The target is a CBS domain-containing protein from Microbulbifer, and the sequence used here may be a single domain of it.

Target sequence: MKNLNVLQLHEFDKLVFPDEFSELSLDSPALSFMSDFKSHHPALLTRSVSALDAAQVMQAGHLSALLVLDREGVFTGLLTADDISYQRVMQRVAEGVPRQELTVGDLMRARSELKILSYQQVEKSSIRDVLEAMRRQGQRDCLVVDLHNHHVRGLICASEVGKRLHADIQINAVPTFADIQRAVSPAH

The site spans a helix (Asp53, Gln56, Val57, Ala60, Gly61), strand residues (Leu44, Leu45, Thr46, Leu69) and nearby loops (His41, Ala43, Ser48, Val49, Leu63, Arg71, Gly73). The binder is a 67-residue helical minibinder.

Starting design: MSREERERIEAFREALAELERYIERAKKRGVSPSARQAIKRLFMRASRSNSAFDFRVLASLLRRLNQ

Structure prediction before any mutation:
């Protein structure tokens, strides 16, 4: 049984409100920037869905990424806004695939191309640590994997980190983690 | 009724419920007709395959969108 001390309210005890807890910085826990699949349904599609439909769903739902399953329900790849960009779609059209025939599977980054961080390390890290770890990887997103249970626990997207840190980024393309780190570094 | 058929019907009902919720909210929020049609095409695709798996994947996506 736990003993609780009952105390009187001190005159310095103040009300707080949600906006006082919304300020994030480079020293904030990395998990505060993760889309946590324990708390939220991941955005899922199957690899045979048309790229055009996937793009519409992502845009309208403000989704940064879709987790892609094969027909057996196995996680097989990741599709991001950059992967379905006009430039990327037109590159595949130029290679001879009609635009209407492109699928999520044609454009996704395959499971083997993905870079991850362990949940065990991320849960003890700041977002500064994540940015530094990913600085040279050229990635726009990073899966967080619970290596103990072999669970894909969540996703960190560079664009969302930038938004939460109020980074001043030129929005010509989806930013990489290096872009975010550069934007939030002290001015030189 | 077989276990497979029962699972399919349950998955269908879950996906339909989430779809109806999505359409109602999307109309209020001004989501474009093309985006709403993309979601409807995903539902029709799941219906054509008539599989619990496809309905469950769609329901999961819709739950994410409805949060």
């Amino acid at each position: 049984m736990k003993n609780l001390n009952v105390l009187q309210l001190h005159e310095f005890d103040k009300l707080v409100f949600p906006d006082e807890f919304s300020e994030l910085s480079l020293d904030s826990p990395a998990l505060s920037f993760m889309s946590d699949f324990k708390s939220h349904h991941p955005a899922l599609l199957t690899r045979s869905v048309s790229a055009l439909d996937a793009a519409q769903v992502m845009q309208a739902g403000h989704l940064s990424a879709l987790l892609v399953l094969d027909r057996e329900g196995v996680f097989t790849g990741l599709l991001t806004a950059d992967d379905i960009s006009y430039q990327r779609v037109m590159q595949r059209v130029a290679e001879g695939v009609p635009r209407q025939e492109l699928t999520v599977g044609d454009l996704m980054r395959a499971r083997s191309e993905l870079k991850i961080l362990s949940y065990q390390q991320v849960e003890k890290s700041s977002i500064r640590d994540v940015l530094e770890a990913m600085r040279r990887q050229g990635q726009r997103d990073c899966l967080v994997v619970d290596l103990h249970n072999h669970h894909v626990r969540g996703l960190i997207c560079a664009s969302e980190v930038g938004k939460r840190l109020h980074a001043d980024i030129q929005i010509n393309a989806v930013p990489t983690f290096a872009d975010i780190q550069r934007a939030v570094s002290p001015a030189h | 009724m077989s276990r497979e058929e029962r699972e399919r019907i349950e998955a269908f009902r879950e996906a339909l419920a989430e779809l109806e919720r999505y359409i109602e909210r999307a109309k209020k929020r001004g989501v474009s007709p093309s985006a709403r049609q993309a979601i409807k095409r995903l539902f029709m695709r799941a219906s054509r395959s008539n599989s619990a798996f496809d309905f469950r994947v769609l329901a999961s996506l819709l739950r994410r969108l409805n949060q």

At the outset, the binder's helix 2 lies mainly against the target helix, while helix 3 covers the strands and loops. Each step mutates the working design, the best so far, and is compared with it. All structures and effects on binding are computed, reflecting how a structure prediction model judges the interface, and none is measured.

## Step 1: R45Q

R45Q makes no appreciable difference to predicted binding. Arg45, in binder helix 2, hydrogen bonds to the target's Ser48, whereas the shorter, neutral glutamine only grazes the target's Asp53. The bond to Ser48 therefore seems dispensable. The working design keeps arginine.

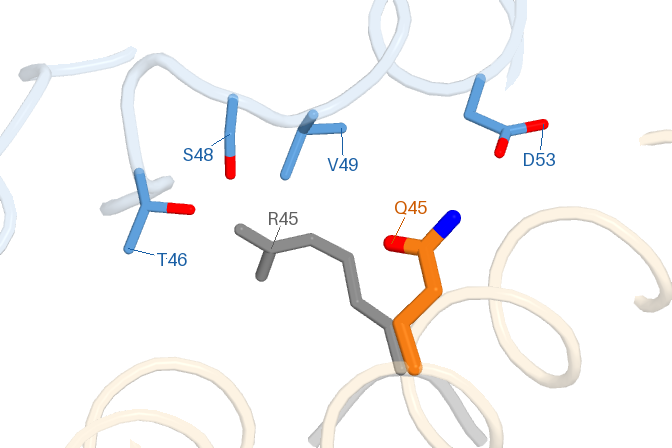
R45Q beside target Thr46, Ser48, Val49 and Asp53, with the old side chain gray, the new one orange and target residues blue. Dashes in these pictures mark polar contacts in a single prediction; the discussion ignores those that don't recur across predictions.

## Step 2: L16R

The predicted effect of L16R is positive, and the mutation enters the working design. Position 16 lies in binder helix 1, where neither leucine nor arginine holds a lasting contact with the target. Elsewhere, binder Arg64 gains a hydrogen bond to the backbone of target His41. The benefit is presumably indirect, and the contacts do not show how it arises.

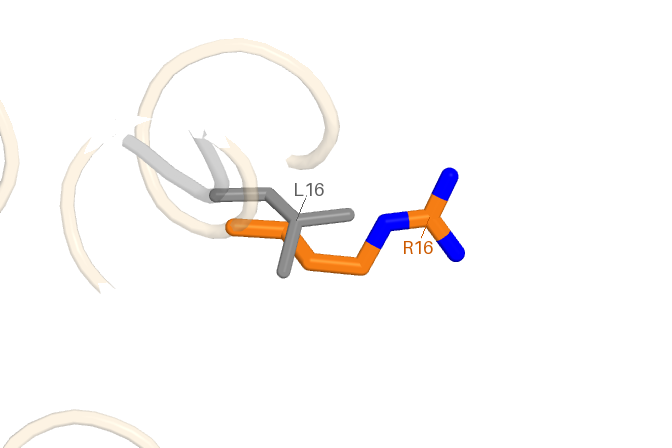
Close-up of L16R, with no target residue near enough to be drawn.

## Step 3: S34T

With S34T, the modelled interface is about as good as before. Ser34 in binder helix 2 hydrogen bonds to target Gln56, and threonine, with its extra methyl group, rests against that residue instead. Either kind of contact appears to serve, and serine stays.

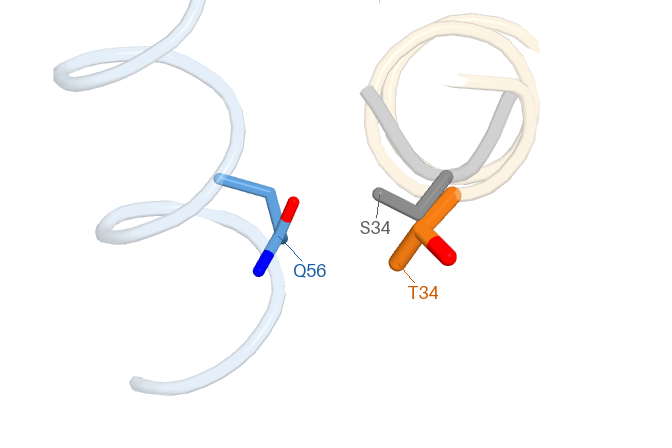
S34T next to target Gln56.

## Step 4: R41V + R45A + F53T + L65M

R41V + R45A + F53T + L65M brings a large predicted loss and is dropped. The model cannot place this variant reliably, so only the old contacts can be described. Binder Arg41 forms a salt bridge with target Asp53, and Arg45 bonds to the backbone of target Ser48. In binder helix 3, Phe53 covers target Thr46, Leu69, Arg71 and Gly73, while Leu65 touches target Leu63. Removing a charge pair and a broad aromatic surface together is a plausible cause, but no single mutation can be blamed.

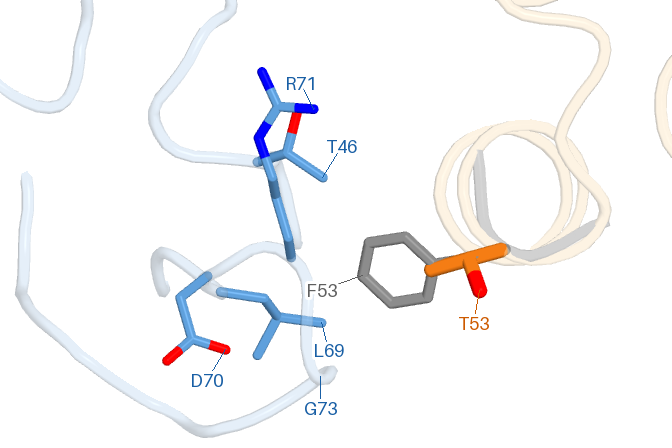
F53T, with the variant laid onto the earlier design's pose, among target Thr46, Leu69, Asp70, Arg71 and Gly73.

## Step 5: A38K

A38K is computed to be strongly unfavorable, so alanine stays. Ala38 in binder helix 2 sits against target Gln56. Lysine keeps that contact, but the binder loses the Ser34 bond to Gln56, the Arg41 salt bridge to Asp53 and the Leu42 contact with Val49. New contacts with target Pro42, Val57 and Gly61 do not compensate. This rearrangement suggests that a long side chain has no room where the binder and target helices meet.

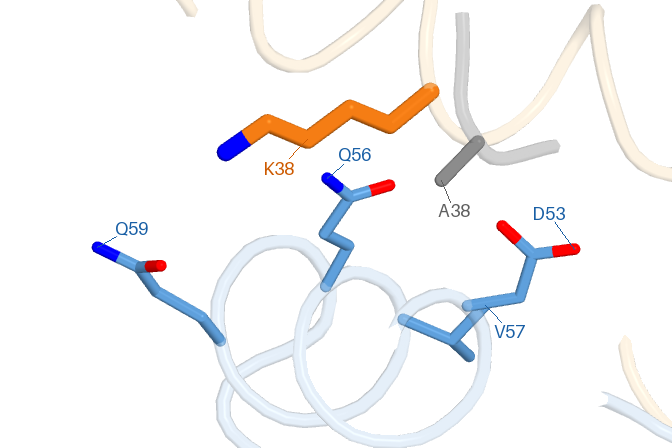
A38K with target Asp53, Gln56, Val57 and Gln59.

## Step 6: F53L + S60F + L61H + R63Q

Under F53L + S60F + L61H + R63Q, all in binder helix 3, the modelled interface deteriorates sharply, and the set is discarded. Leucine at 53 still reaches target Thr46 and Gly73, but no longer Leu69 or Arg71. Phenylalanine at 60 leans on target His41 and Ala43, where serine made only glancing contacts, and glutamine at 63 gives up arginine's contact with His41.

Binder Leu61 lies against target Ala43, Leu45 and Val57. Histidine keeps only Val57 of these and adds a bond to the backbone of target Leu44. Binder Arg64 also loses its bond to His41. A polar ring may suit this nonpolar patch poorly, though the mutations cannot be judged separately.

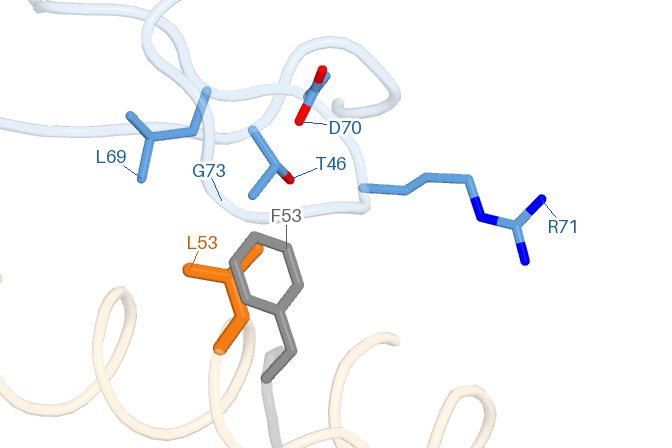
F53L facing target Thr46, Leu69, Asp70, Arg71 and Gly73.

## Step 7: R41H

R41H leaves predicted binding essentially level. Histidine replaces the arginine's salt bridge to target Asp53 with a hydrogen bond and stays in close contact with it, while binder Leu42 picks up target Leu45. A polar partner for Asp53 thus seems sufficient, even without a full positive charge. Arginine remains in the working design.

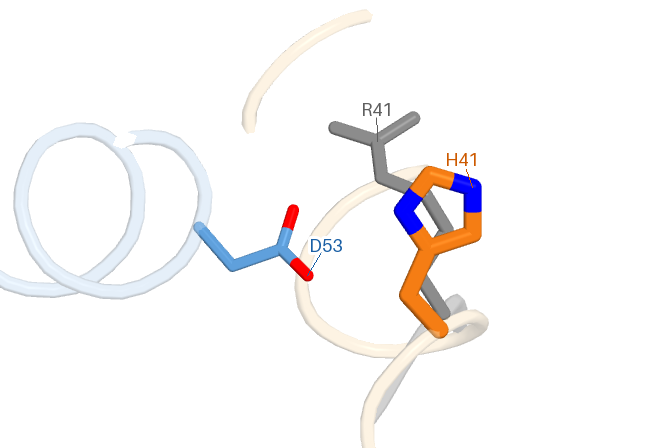
R41H alongside target Asp53.

## Step 8: V57A

The computed effect of V57A is neutral, and valine is retained. Binder Val57 in helix 3 rests on the target strand at Leu44, Leu45 and Thr46, of which alanine reaches only Leu44. Binder Phe53 trades target Thr46, Leu69 and Arg71 for Glu72, and binder Ser60 gains contact with target Leu44 and a bond to the backbone of Pro42. Helix 3 appears to resettle, offsetting the lost bulk.

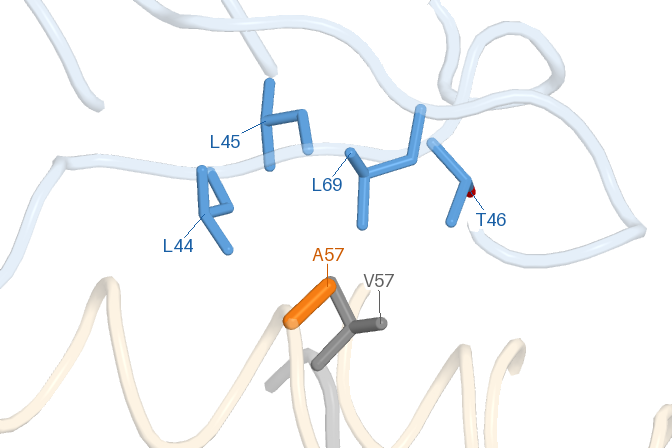
V57A over target Leu44, Leu45, Thr46 and Leu69.

## Step 9: F53M

F53M yields neither a predicted gain nor a loss. Methionine preserves the phenylalanine's contacts with target Thr46, Arg71 and Gly73 and misses Leu69. A long, flexible hydrophobic side chain can apparently stand in for the ring. The working design keeps Phe53.

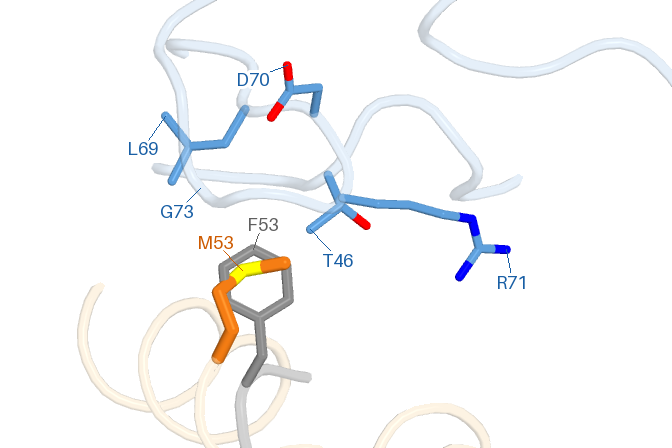
F53M amid target Thr46, Leu69, Asp70, Arg71 and Gly73.

## Step 10: A38H

For A38H the predicted effect is strongly negative, and it is not adopted. Histidine touches target Gln56, as alanine does, and adds a hydrogen bond to target Asp53. Binder Arg45 gains a bond to target Thr46, while Ser34 loses its bond to Gln56. Threonine at 34 gave up that bond harmlessly, so crowding at position 38 is the likelier cause, as with lysine. Extra hydrogen bonds do not seem to rescue a side chain that fits badly.

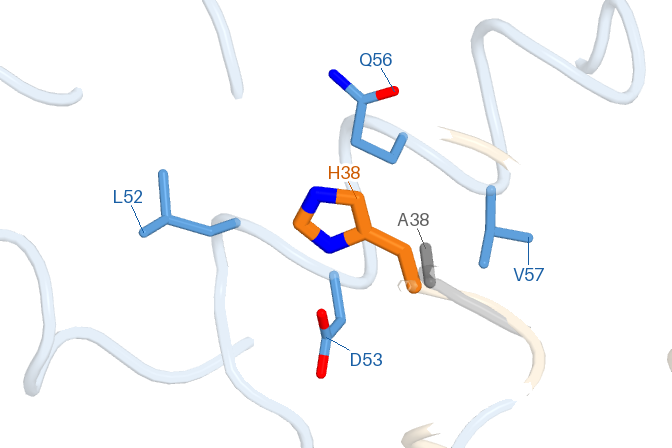
A38H near target Leu52, Asp53, Gln56 and Val57.

## Step 11: S60L + L61E + R64W + L65V

A heavy predicted loss follows S60L + L61E + R64W + L65V, which is set aside. No dependable binding arrangement emerges for these helix 3 mutations. Glutamate puts a charge where Leu61 meets nonpolar target Ala43, Leu45 and Val57, and rigid tryptophan replaces the arginine that bonds to the backbone of target His41. Position 60 grows bulkier near the same loop, and position 65 shrinks beside target Leu63. Burying a carboxylate would be costly, but its share is not isolated here.

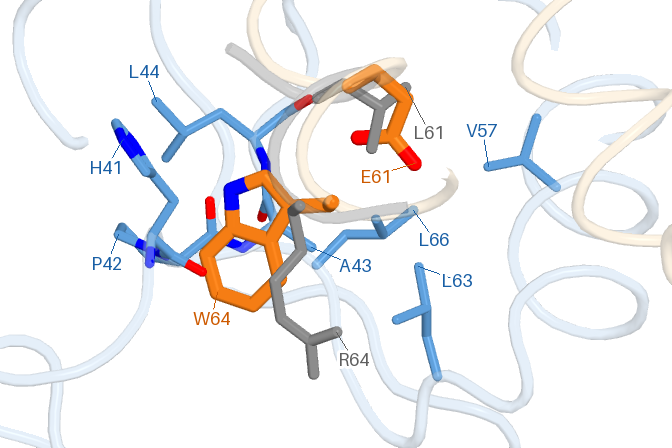
L61E and R64W, with the variant laid onto the earlier design's pose, near target His41, Ala43, Leu44, Val57 and Leu63.

## Step 12: Y22F

Y22F improves the modelled interface and is carried forward. Both tyrosine and phenylalanine at this helix 1 position just brush target Ala60, and the only contact change is that binder Ile39 loses target Val57. Removing the hydroxyl may suit a nonpolar neighborhood, but the contacts do not explain the gain.

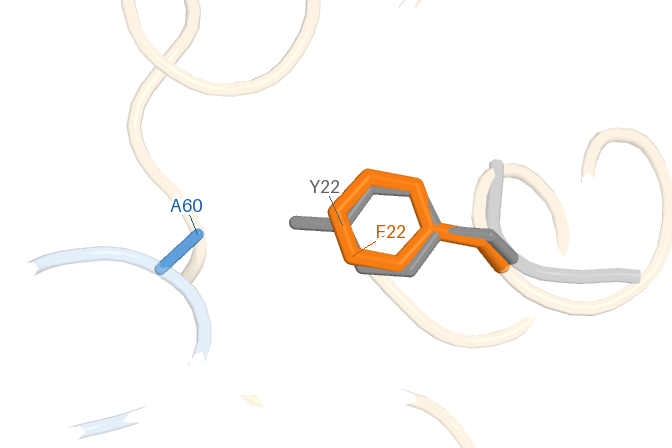
Y22F close to target Ala60.

## Step 13: R45E + F53E + V57I + L61F

The combination R45E + F53E + V57I + L61F is computed to be highly unfavorable and is left behind. The model finds no convincing placement for it. Binder Arg45 only skims target Ser48 and Val49 at this stage, while Phe53, Val57 and Leu61 supply hydrophobic contact across the target's strands and their surroundings. The new glutamates might be repelled by target Asp53 and Asp70, and the larger residues at 57 and 61 might crowd the surface. These possibilities cannot be told apart.

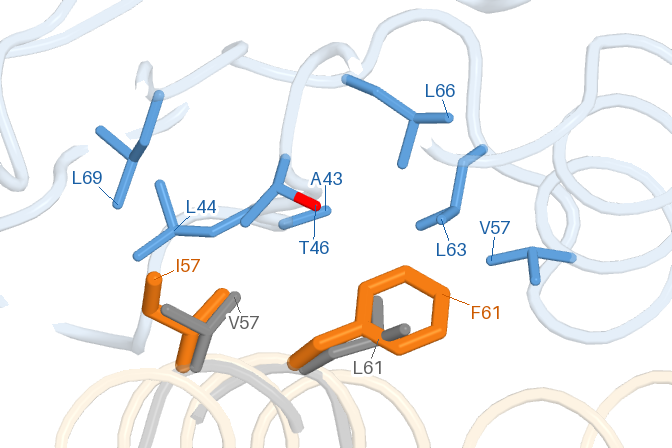
L61F and V57I, with the variant laid onto the earlier design's pose, by target Ala43, Leu44, Thr46, Val57 and Leu63.

## Step 14: S34E + A35S + R64K + L65I

S34E + A35S + R64K + L65I gives a predicted gain, and all four mutations join the working design. In binder helix 2, glutamate at 34 loses serine's bond to target Gln56 and makes only faint contact. Ala35 bonds to Gln56 through its backbone and touches target Ala60. Serine keeps that bond and, in place of the Ala60 contact, adds hydrogen bonding to both the side chain and backbone of Gln56.

In helix 3, Lys64 retains the bond to the backbone of target His41 but sheds arginine's packing against His41, Ala43 and Leu63. Position 65 shifts from target Leu63 to Gly61. Binder Phe22 now settles against Ala60, while Leu61 leaves Ala43 and Arg63 leaves His41. The richer bonding around Gln56 is a plausible contributor, although the gain belongs to the set.

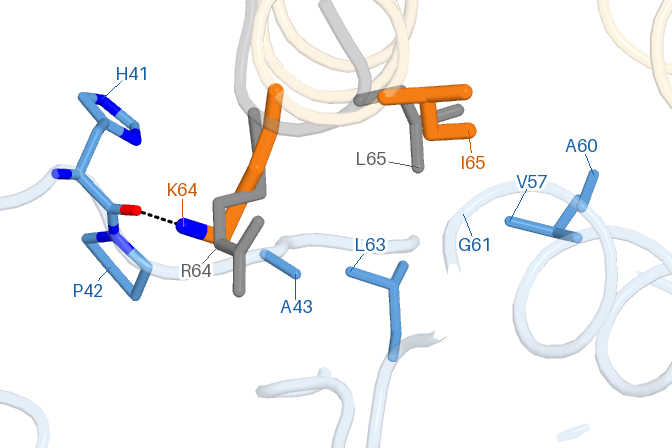
R64K and L65I with target His41, Ala43, Ala60, Gly61 and Leu63.

## Step 15: S35L

With S35L the modelled interface deteriorates greatly, so serine stays. Leucine makes nonpolar contact with target Val57 and Ala60, but all hydrogen bonding from position 35 to Gln56 disappears, including the backbone bond that alanine also made. The binder's Phe22, Ala38 and Ile65 lose Ala60, Gln56 and Gly61, respectively. The larger side chain probably holds the helices apart.

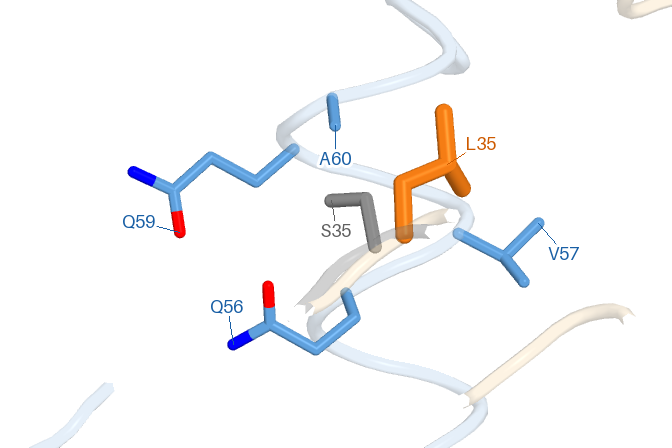
S35L against target Gln56, Val57, Gln59 and Ala60.

## Step 16: V57A

In the current working design, V57A produces a large predicted loss and is rejected. Binder valine spans target Leu44, Leu45 and Thr46, whereas alanine hardly reaches Leu44. The same mutation was neutral in step 8, but this time no compensating contacts appear. Helix 3 gave up packing around target His41 and Ala43 in step 14 and may now depend more on the valine. Tolerance seen in one background need not carry over to another.

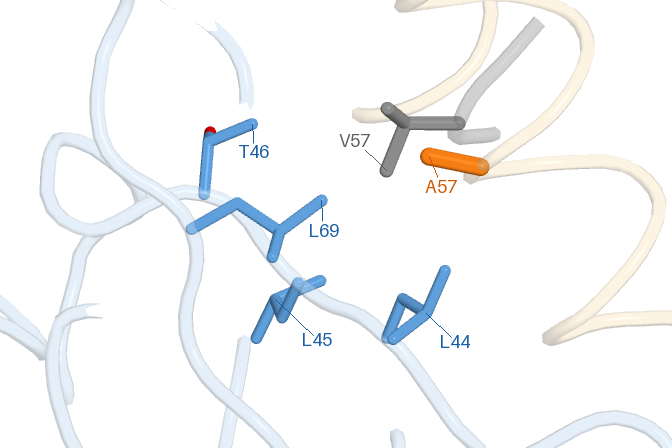
V57A opposite target Leu44, Leu45, Thr46 and Leu69.

## The final design and what the target wants

The best design comes from step 14 and carries L16R + Y22F + S34E + A35S + R64K + L65I. Its predicted binding is far better than that of the start, and its interface is modelled with confidence.

Final design: MSREERERIEAFREARAELERFIERAKKRGVSPESRQAIKRLFMRASRSNSAFDFRVLASLLRKINQ

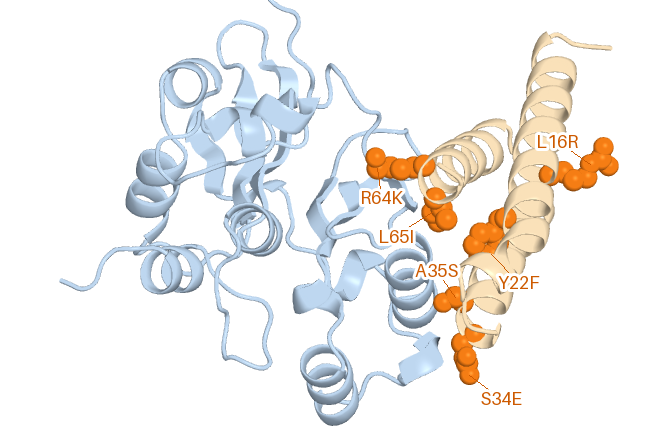
The final complex, with the target pale blue, the binder pale orange and side chains that differ from the start as orange spheres.

Along the target helix, the predictions favor small residues at binder positions 35 and 38: a serine that hydrogen bonds to Gln56, and an alanine tucked against Asp53 and Gln56. Position 41 suits a polar partner for Asp53, either arginine or histidine. Binder Ile39, Leu42 and Leu61 surround target Val57 with nonpolar side chains, and phenylalanine is preferred to tyrosine at 22, beside Ala60.

Over the strands and loops, they favor a large hydrophobic residue at binder position 53, phenylalanine or methionine, and valine at 57 against target Leu44 to Thr46. Binder Ser60 and Lys64 hydrogen bond to target His41, and Ile65 rests on Gly61. Positions 34 and 45 appear more permissive, and arginine at 16 is favored despite lying away from the target.

The clearest things to avoid are bulk at binder positions 35 and 38 and, in the final background, alanine at 57. Polar or charged residues at 53 and 61 also look risky, though that evidence comes only from combined mutations.